The starting design is an 89-residue minibinder that lays two helices against the HTH-type transcriptional regulator YybR.

Target sequence: MKSEKKIIPSVTCPIFRAQKIISGKWKIYLLYLLSQGTKRFSDLYRETPGITQAMLSKQLRELEAAGIISRYVYPEIPPKVEYSLTELGQNFMPVLDELAKWSCTHLHPEEGEEKISGSA

Starting design: SAEEIKEMIRYMKEFLEELKELMKDLRAMLREEKKELEEKGGDDEEAERKIANLEAFIPMLEALYRLREQMYRKIEKALEEEEEEEEKQ

Predicted starting complex, target first:
Amino acid sequence: MKSEKKIIPSVTCPIFRAQKIISGKWKIYLLYLLSQGTKRFSDLYRETPGITQAMLSKQLRELEAAGIISRYVYPEIPPKVEYSLTELGQNFMPVLDELAKWSCTHLHPEEGEEKISGSA
Amino acid sequence: SAEEIKEMIRYMKEFLEELKELMKDLRAMLREEKKELEEKGGDDEEAERKIANLEAFIPMLEALYRLREQMYRKIEKALEEEEEEEEKQ
């Protein structure tokens, strides 16, 4: 019918549902850290000064429940627990990158390349 | 429906506030890490890695915030126009 006024990411839109899965203050930053490779809980905790351990654990459990990250327990002494992105999580990061690039180019076109020296 | 749109607006507003609070905390953490690195005379590889991560991530988060804010404003405008059309009916 007249869906053009409804080009809003509706509640039925998979993008909106995916966004709800990563809804949580620290989740997107945790995904960024995990995009760099597998990390231990202690690594993530050290790289997020200011987060409580309870909050970090909660955010990680929610991401694991959503299928975005995997938790691995290696049979070592003491046991080593690591986190990594799943295939779903790995597929999400390029989308976030493209959205950020598009936003920098089109929504804030201040010469198109503002402060990229810290990215690599 | 208008009810679904209003619920989505409420959720997007909450998401934007979460991003804003995250950016605030990450910027504060960046400043603190730089201060601690300076106090240690620049000899702390772990602090340098945290600083590099924060300096790389914060601009991406700012770009994401701008995108989501623009989408939020478009949705708000669409709701206002729908309400105005209903008042004219």

The binder's first helix runs from the target's Pro9 past Phe16 and Gln19 to Lys25 and Trp26. Its second helix covers the target's Ile28, Tyr29 and Tyr32 and continues toward Ala100 and Leu107. All structures and effects described here come from a model: they are plausible predictions, unverified by measurement. Every mutation is in the binder, and each candidate is made from, and compared with, the best design so far.

## Candidate 1: positions 56 and 85

Valine replaces Ala56, which grazes the target's Tyr32, and aspartate replaces Glu85, which has no steady target contact. The candidate ranks about level with the starting design, which is retained. Val56 still only grazes Tyr32 and Asp85 stays uninvolved, so the interface seems scarcely altered.

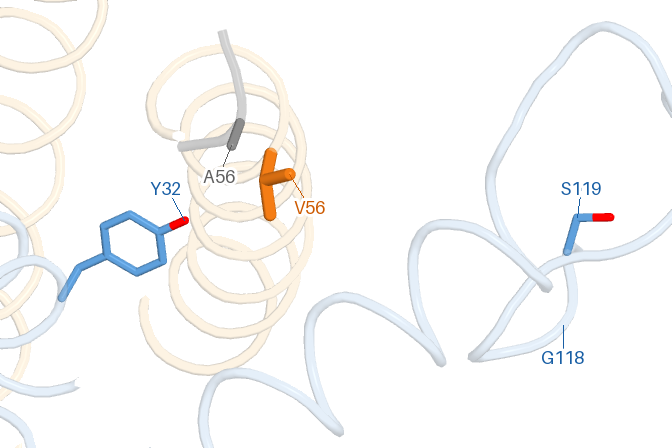
Valine in place of Ala56 with the target's Tyr32, the old side chain in gray, the new in orange and target residues in blue. In every panel, a dashed line is a polar contact in that particular model; some don't hold up in repeat predictions, and the text doesn't count them.

## Candidate 2: positions 60 and 71

Alanine takes the place of Met60, which brushes the target's Asp97 and Ala100, and tyrosine that of Met71, which has no lasting contact. The pair is predicted to boost binding and is carried forward. Ala60 lightly touches the target's Ala100, and Tyr71 its Val11. Such faint contacts do not explain the gain, and neither mutation can be credited alone.

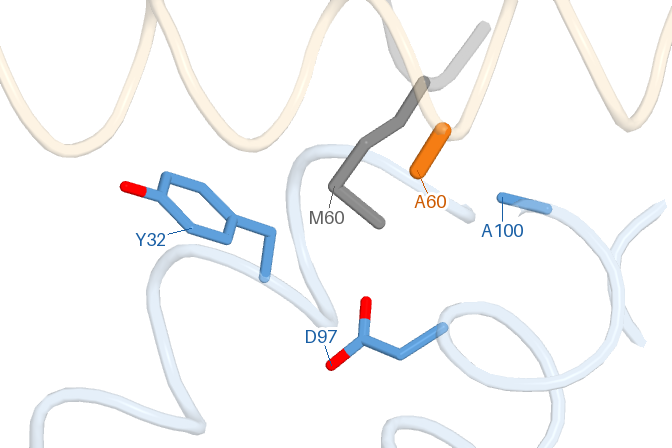
Alanine in place of Met60, with the target's Tyr32, Asp97 and Ala100.

## Candidate 3: position 5

This candidate has leucine in place of Ile5, a first-helix residue without a steady partner on the target. Predicted binding is essentially unchanged, and isoleucine stays. Leu5 only skims the target's Pro9, probably too lightly to matter.

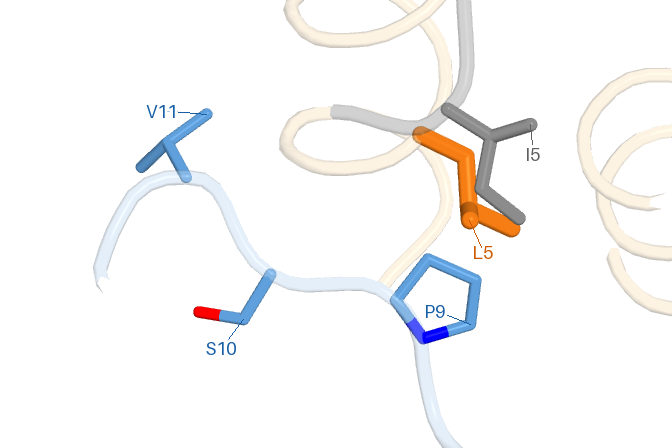
Leucine in place of Ile5, with the target's Pro9, Ser10 and Val11.

## Candidate 4: position 15

Methionine replaces Phe15, whose ring rests on the target's Gln19 and Ile22. The candidate is predicted to bind worse and is set aside. Met15 meets Gln19 and Ser23 but loses Ile22, and the binder shifts. New contacts elsewhere, including the binder's Leu64 on the target's Leu99, apparently cannot make up for the ring's nonpolar packing.

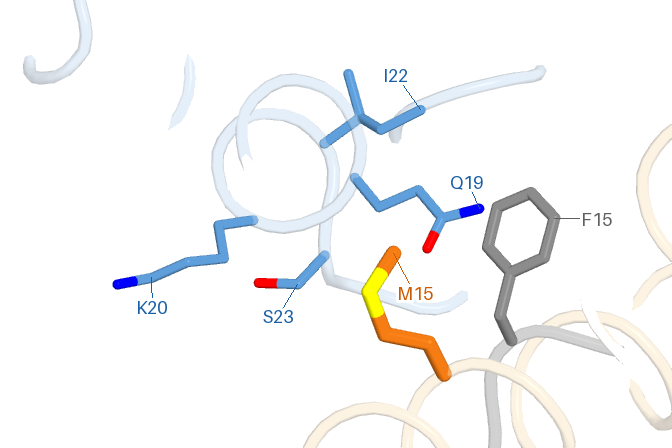
Methionine in place of Phe15, with the target's Gln19, Ile22 and Ser23.

## Candidate 5: positions 5 and 25

Threonine replaces the unengaged Ile5, and tryptophan replaces Asp25, which forms a salt bridge with the target's Lys25 and lies against its Trp26. The combination ranks far lower and is dropped.

Thr5 reaches the target's Ile8, while Trp25 spreads over its Trp26, Tyr29, Thr48 and Pro49, hydrogen-bonding to the Pro49 backbone. However, the salt bridge disappears, the pose shifts, and the binder's Glu21, Leu22 and Leu54 each lose packing. The new contacts may come at the expense of the overall fit.

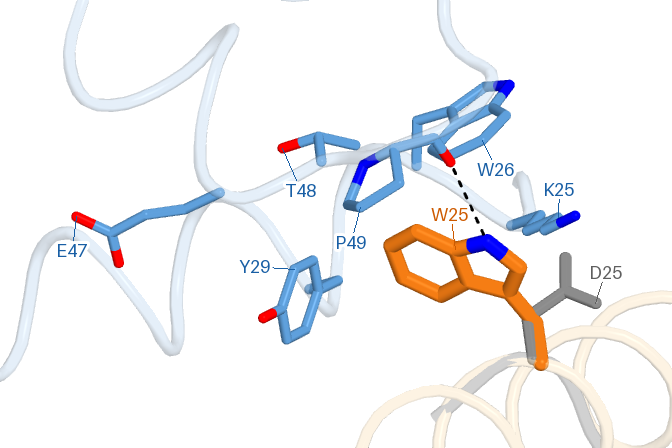
Tryptophan in place of Asp25, with the target's Lys25, Trp26, Tyr29 and Pro49, the old binder laid onto the new pose.

## Candidate 6: positions 63 and 66

Glycine stands in for Ala63, which sits against the target's Ala100, and glutamate for Arg66, which in the current design has no steady contact. Together they are computed to be favorable, making this the best design so far.

Gly63 lies lightly along the target's Leu99, Trp102, Ser103 and Leu107, and Glu66 packs against Trp102 and Leu107. The binder moves: its Pro59 backbone hydrogen-bonds to the target's Ser103, Ala60 settles on Ala100, and Leu64 on Leu99. Removing a methyl group may let the helices nest more closely, although the glutamate could be equally responsible.

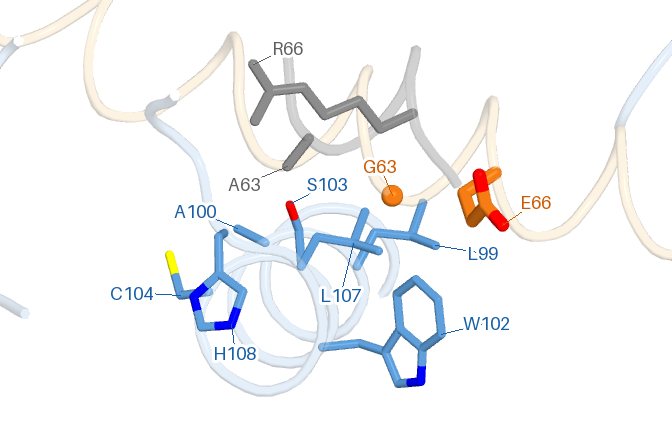
Glycine in place of Ala63 and glutamate in place of Arg66, with the target's Leu99, Ala100, Trp102, Ser103 and Leu107.

## Candidate 7: positions 15 and 21

Tyrosine replaces Phe15, the partner of the target's Gln19 and Ile22, while asparagine replaces Glu21, which leans on the target's Lys25. The pair is predicted to diminish binding sharply and is discarded. Tyr15, like methionine, trades Ile22 for Ser23, and Asn21 hardly reaches Lys25. The binder's Met8, Tyr11 and Glu18 also lose contacts. Either the added hydroxyl or the lost negative charge could unsettle the first helix.

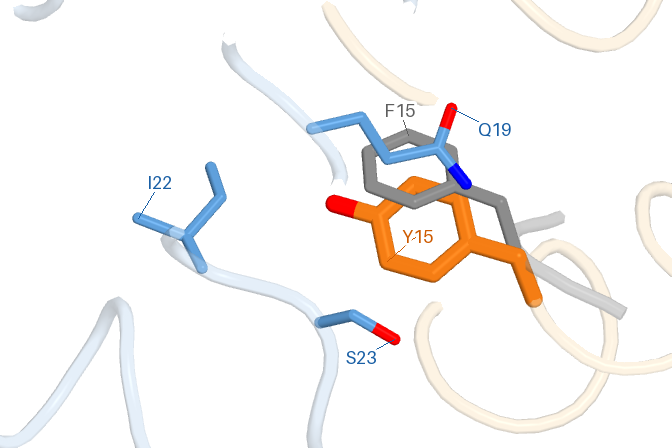
Tyrosine in place of Phe15, with the target's Gln19, Ile22 and Ser23.

## Candidate 8: positions 18 and 21

Tyrosines replace both Glu18, which touches the target's Gly24 and hydrogen-bonds to its backbone, and Glu21, which lies against the target's Lys25. This candidate ranks far lower, so the glutamates remain. The model cannot place the binder with confidence. Bulky neutral rings may be poor substitutes for acids beside a loop offering backbone hydrogen bonds and a positive charge.

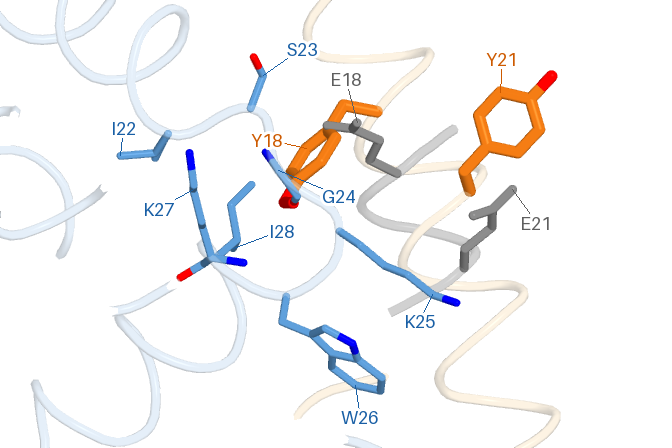
Tyrosines in place of Glu18 and Glu21, with the target's Ser23, Gly24, Lys25 and Trp26.

## Candidate 9: position 59

Tyrosine goes in place of Pro59, a second-helix residue whose backbone hydrogen-bonds to the target's Ser103. The mutation is predicted to boost binding and joins the best design so far.

Tyr59 preserves that bond and lays its ring against the target's Ala100, Cys104 and His108. The binder's Phe57 gains the target's Leu96, Ala60 gains Leu99, and Leu54 exchanges packing on Tyr29 for a backbone hydrogen bond to Tyr32. The ring probably covers surface that proline could not reach, and removing proline may also regularize the helix.

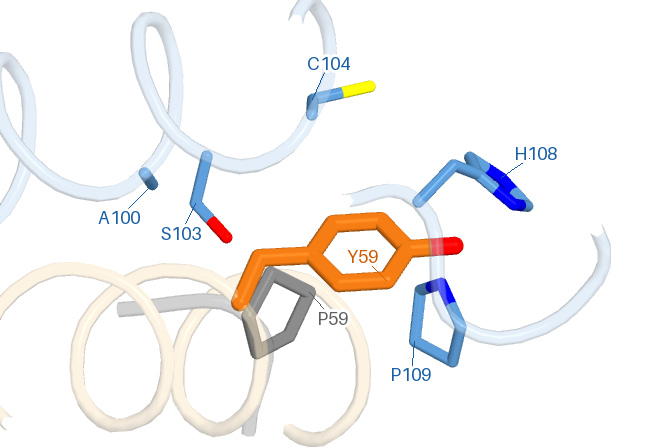
Tyrosine in place of Pro59, with the target's Ala100, Ser103, Cys104 and His108.

## Candidate 10: positions 22 and 54

Aspartate replaces Leu22, which nestles against the target's Lys25, Trp26 and Tyr29, and tryptophan replaces Leu54, whose backbone bonds to the target's Tyr32. The candidate is predicted to bind much worse and is not kept. No reliable pose emerges. Burying a charge against aromatic rings is a likely penalty, though the large tryptophan may also interfere.

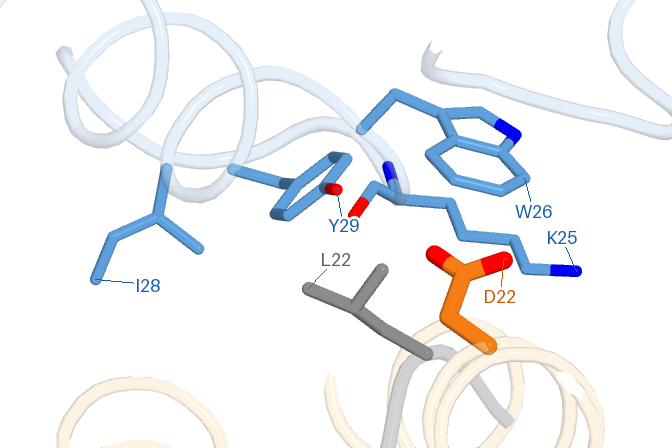
Aspartate in place of Leu22, with the target's Lys25, Trp26 and Tyr29, the variant laid onto the earlier design's pose.

## Candidate 11: position 15

Methionine is tried in place of Phe15 in the updated design, where the ring touches the target's Gln19, Ile22 and Ser23. The mutation is computed to be unfavorable, and phenylalanine stays. Met15 again misses Ile22. Although the binder's Tyr59 picks up the target's Lys115, Tyr11 loses a hydrogen bond to the Lys20 backbone and Met29 leaves Tyr29. The repeated result suggests that reaching Ile22 matters.

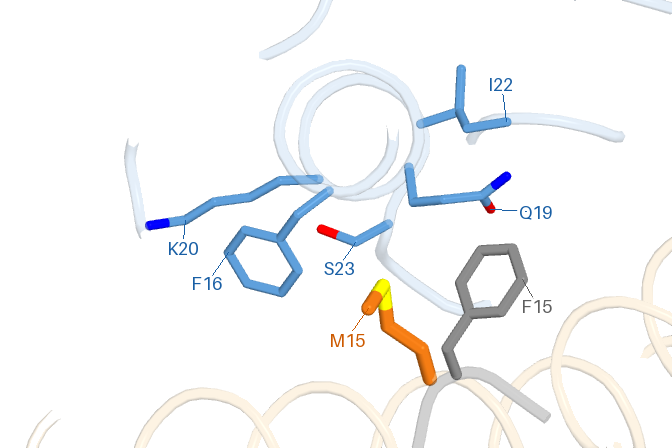
Methionine in place of Phe15, with the target's Phe16, Gln19, Ile22 and Ser23.

## Candidate 12: positions 8 and 25

Tryptophan replaces Met8, which fits against the target's Pro9, Ser10 and Phe16, and glutamine replaces Asp25, the salt-bridge partner of the target's Lys25. The pair ranks far lower and is abandoned. The binder's placement becomes uncertain. Tryptophan may be too large for its site, and neutral glutamine cannot form the ion pair, but these effects cannot be separated.

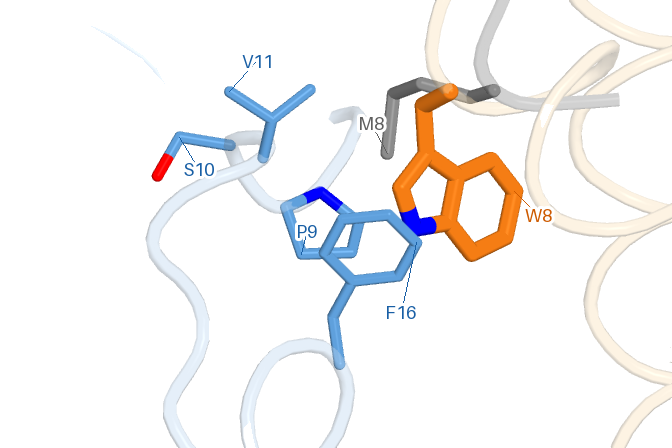
Tryptophan in place of Met8, with the target's Pro9, Ser10 and Phe16.

## Candidate 13: positions 15 and 57

Leucine takes over from Phe15, at the target's Gln19, Ile22 and Ser23, and tyrosine from Phe57, among the target's Ile28, Tyr29, Tyr32 and Leu96. Predicted binding diminishes greatly, so both phenylalanines are retained. The model settles on no trustworthy arrangement. Leucine may underfill one site while tyrosine brings a hydroxyl into the largely nonpolar other.

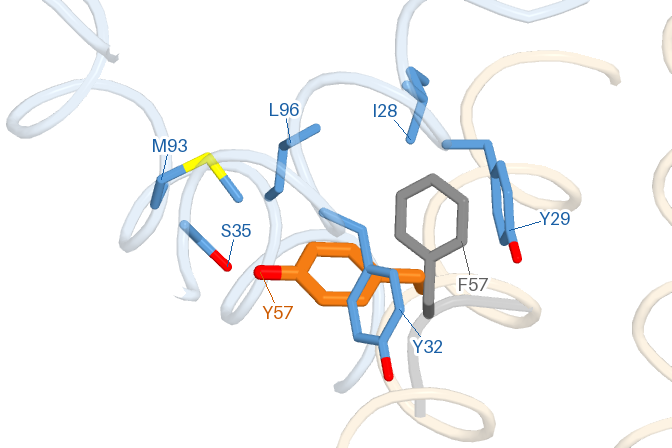
Tyrosine in place of Phe57, with the target's Ile28, Tyr29, Tyr32 and Leu96.

## Candidate 14: positions 25 and 53

Histidine replaces Asp25, which pairs with the target's Lys25, and phenylalanine replaces Asn53, which just brushes the target's Tyr32. The combination is computed to be strongly unfavorable and goes no further. It yields no dependable pose. Every candidate lacking Asp25 has fared far worse, which points to the salt bridge, though each also carries a second mutation.

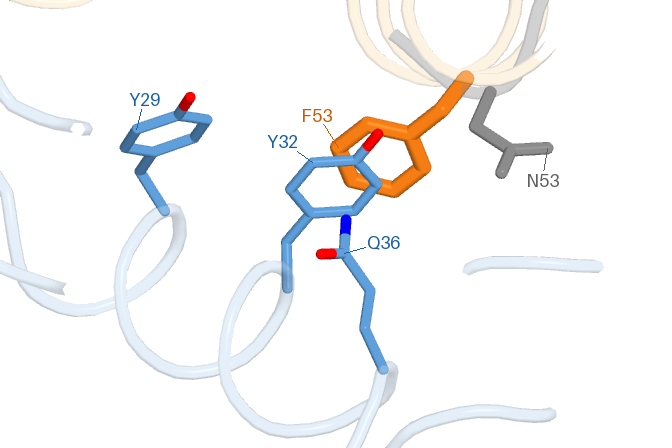
Phenylalanine in place of Asn53, with the target's Tyr29, Tyr32 and Gln36, the variant laid onto the earlier design's pose.

## Candidate 15: position 53

Arginine goes in place of Asn53, at the fringe of the target's Tyr32. The candidate is predicted to bind about as well and is not adopted. Arg53 only grazes the target's Tyr32 and Gln36, suggesting an edge position with room for a flexible polar side chain.

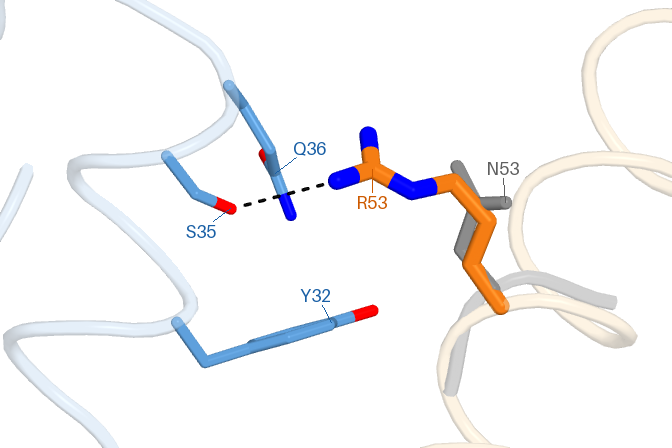
Arginine in place of Asn53, with the target's Tyr32, Ser35 and Gln36.

## Candidate 16: position 18

Aspartate replaces Glu18, which touches the target's Gly24 and Lys25 and hydrogen-bonds to the Gly24 backbone. The ranking hardly moves, and glutamate stays. The shorter Asp18 loses Gly24 but remains against Lys25. The hydrogen bond thus appears dispensable, at least while an acid sits near the lysine.

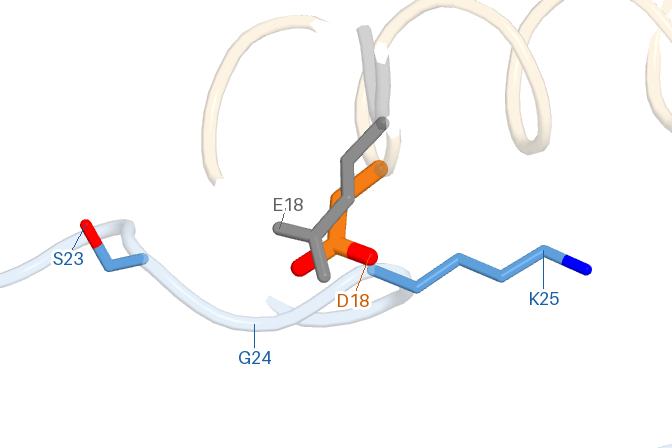
Aspartate in place of Glu18, with the target's Ser23, Gly24 and Lys25.

## Candidate 17: positions 8 and 64

Isoleucines replace Met8, which contacts the target's Pro9, Ser10 and Phe16, and Leu64, which contacts the target's Leu99. The pair is computed to be roughly neutral and is not carried forward. Ile8 keeps Pro9 and Ser10 but loses Phe16, and Ile64 still meets Leu99. The binder's Ile5 and Glu18 also give up contacts. Both sites seem to tolerate another aliphatic residue of similar size.

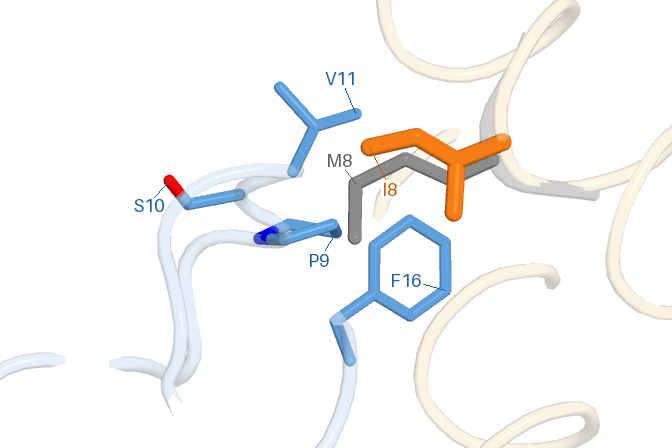
Isoleucine in place of Met8, with the target's Pro9, Ser10 and Phe16.

## Candidate 18: position 57

Tryptophan replaces Phe57, which is surrounded by the target's Ile28, Tyr29, Tyr32 and Leu96. This single mutation is predicted to diminish binding severely and is rejected. Trp57 reaches the target's Met93 but loses Tyr29, and the binder's Leu54 forfeits its backbone bond to Tyr32. The pocket appears sized for a plain phenyl ring, consistent with the result for the tyrosine-containing pair.

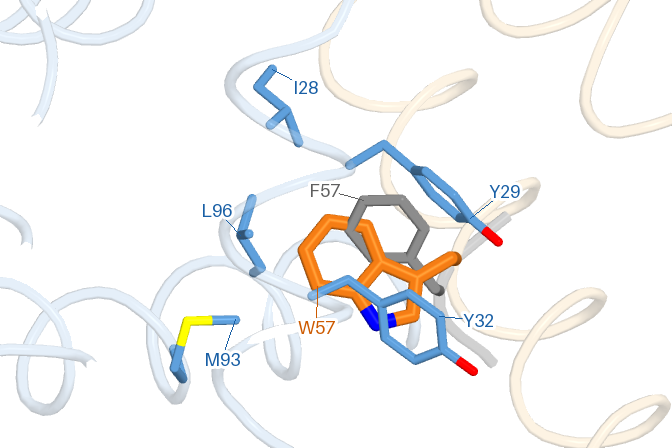
Tryptophan in place of Phe57, with the target's Ile28, Tyr29, Tyr32, Met93 and Leu96.

## Candidate 19: positions 53 and 67

Arginine replaces Asn53, in glancing contact with the target's Tyr32, and phenylalanine replaces Leu67, which rests on the target's Trp102. The candidate ranks about the same, leaving the best design so far in place. Arg53 packs against the target's Gln36, and Phe67 spans its Leu99 and Trp102. These gains may be offset as the binder's Ile5 leaves the target's Ile8 and Tyr11 loses its hydrogen bond to Ser23.

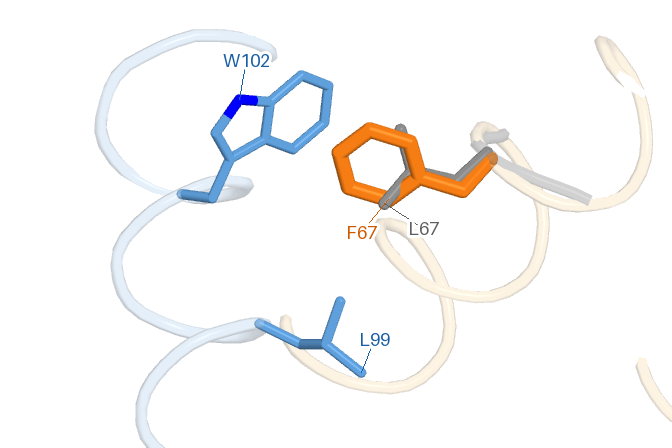
Phenylalanine in place of Leu67, with the target's Leu99 and Trp102.

## What the target wants

The best design overall is candidate 9, which carries Tyr59, Ala60, Gly63, Glu66 and Tyr71. It ranks far higher than the start, and its interface is predicted with confidence.

Final design: SAEEIKEMIRYMKEFLEELKELMKDLRAMLREEKKELEEKGGDDEEAERKIANLEAFIYALEGLYELREQYYRKIEKALEEEEEEEEKQ

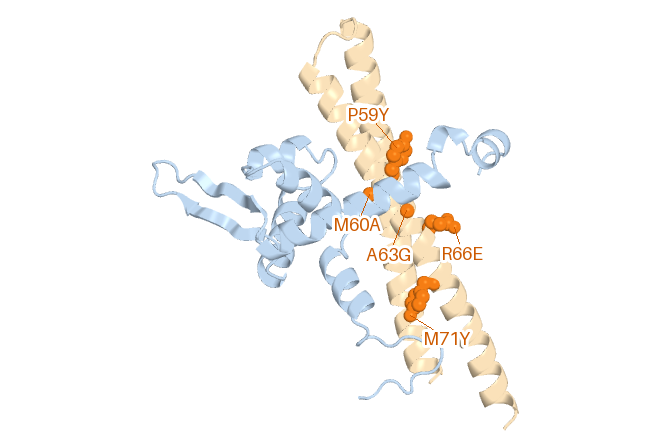
The whole final complex, with the target in pale blue, the binder in pale orange and side chains that differ from the start as orange spheres.

Along the binder's first helix, the predictions favor a medium-sized aliphatic residue at position 8 by the target's Pro9, and phenylalanine at 15, reaching its Ile22. They also favor leucine at 22 against the target's Trp26 and Tyr29, and acids at 18, 21 and 25 around its Lys25, although the evidence for these comes mainly from paired mutations.

Along the second helix, they favor phenylalanine at 57 in the pocket formed by the target's Ile28, Tyr29, Tyr32 and Leu96, and tyrosine at 59 against its Cys104 and His108. Small residues at 60 and 63, introduced alongside Tyr71 and Glu66 respectively, appear to suit the target helix bearing Ala100, while nonpolar residues at 64 and 67 cover its Leu99 and Trp102.

The predictions argue against replacing either phenylalanine, putting a charge at 22, or trading the acids for neutral or bulky residues. Modest changes at peripheral positions such as 5, 53, 56 and 85 make little difference, and added contacts are a poor guide when they displace existing ones.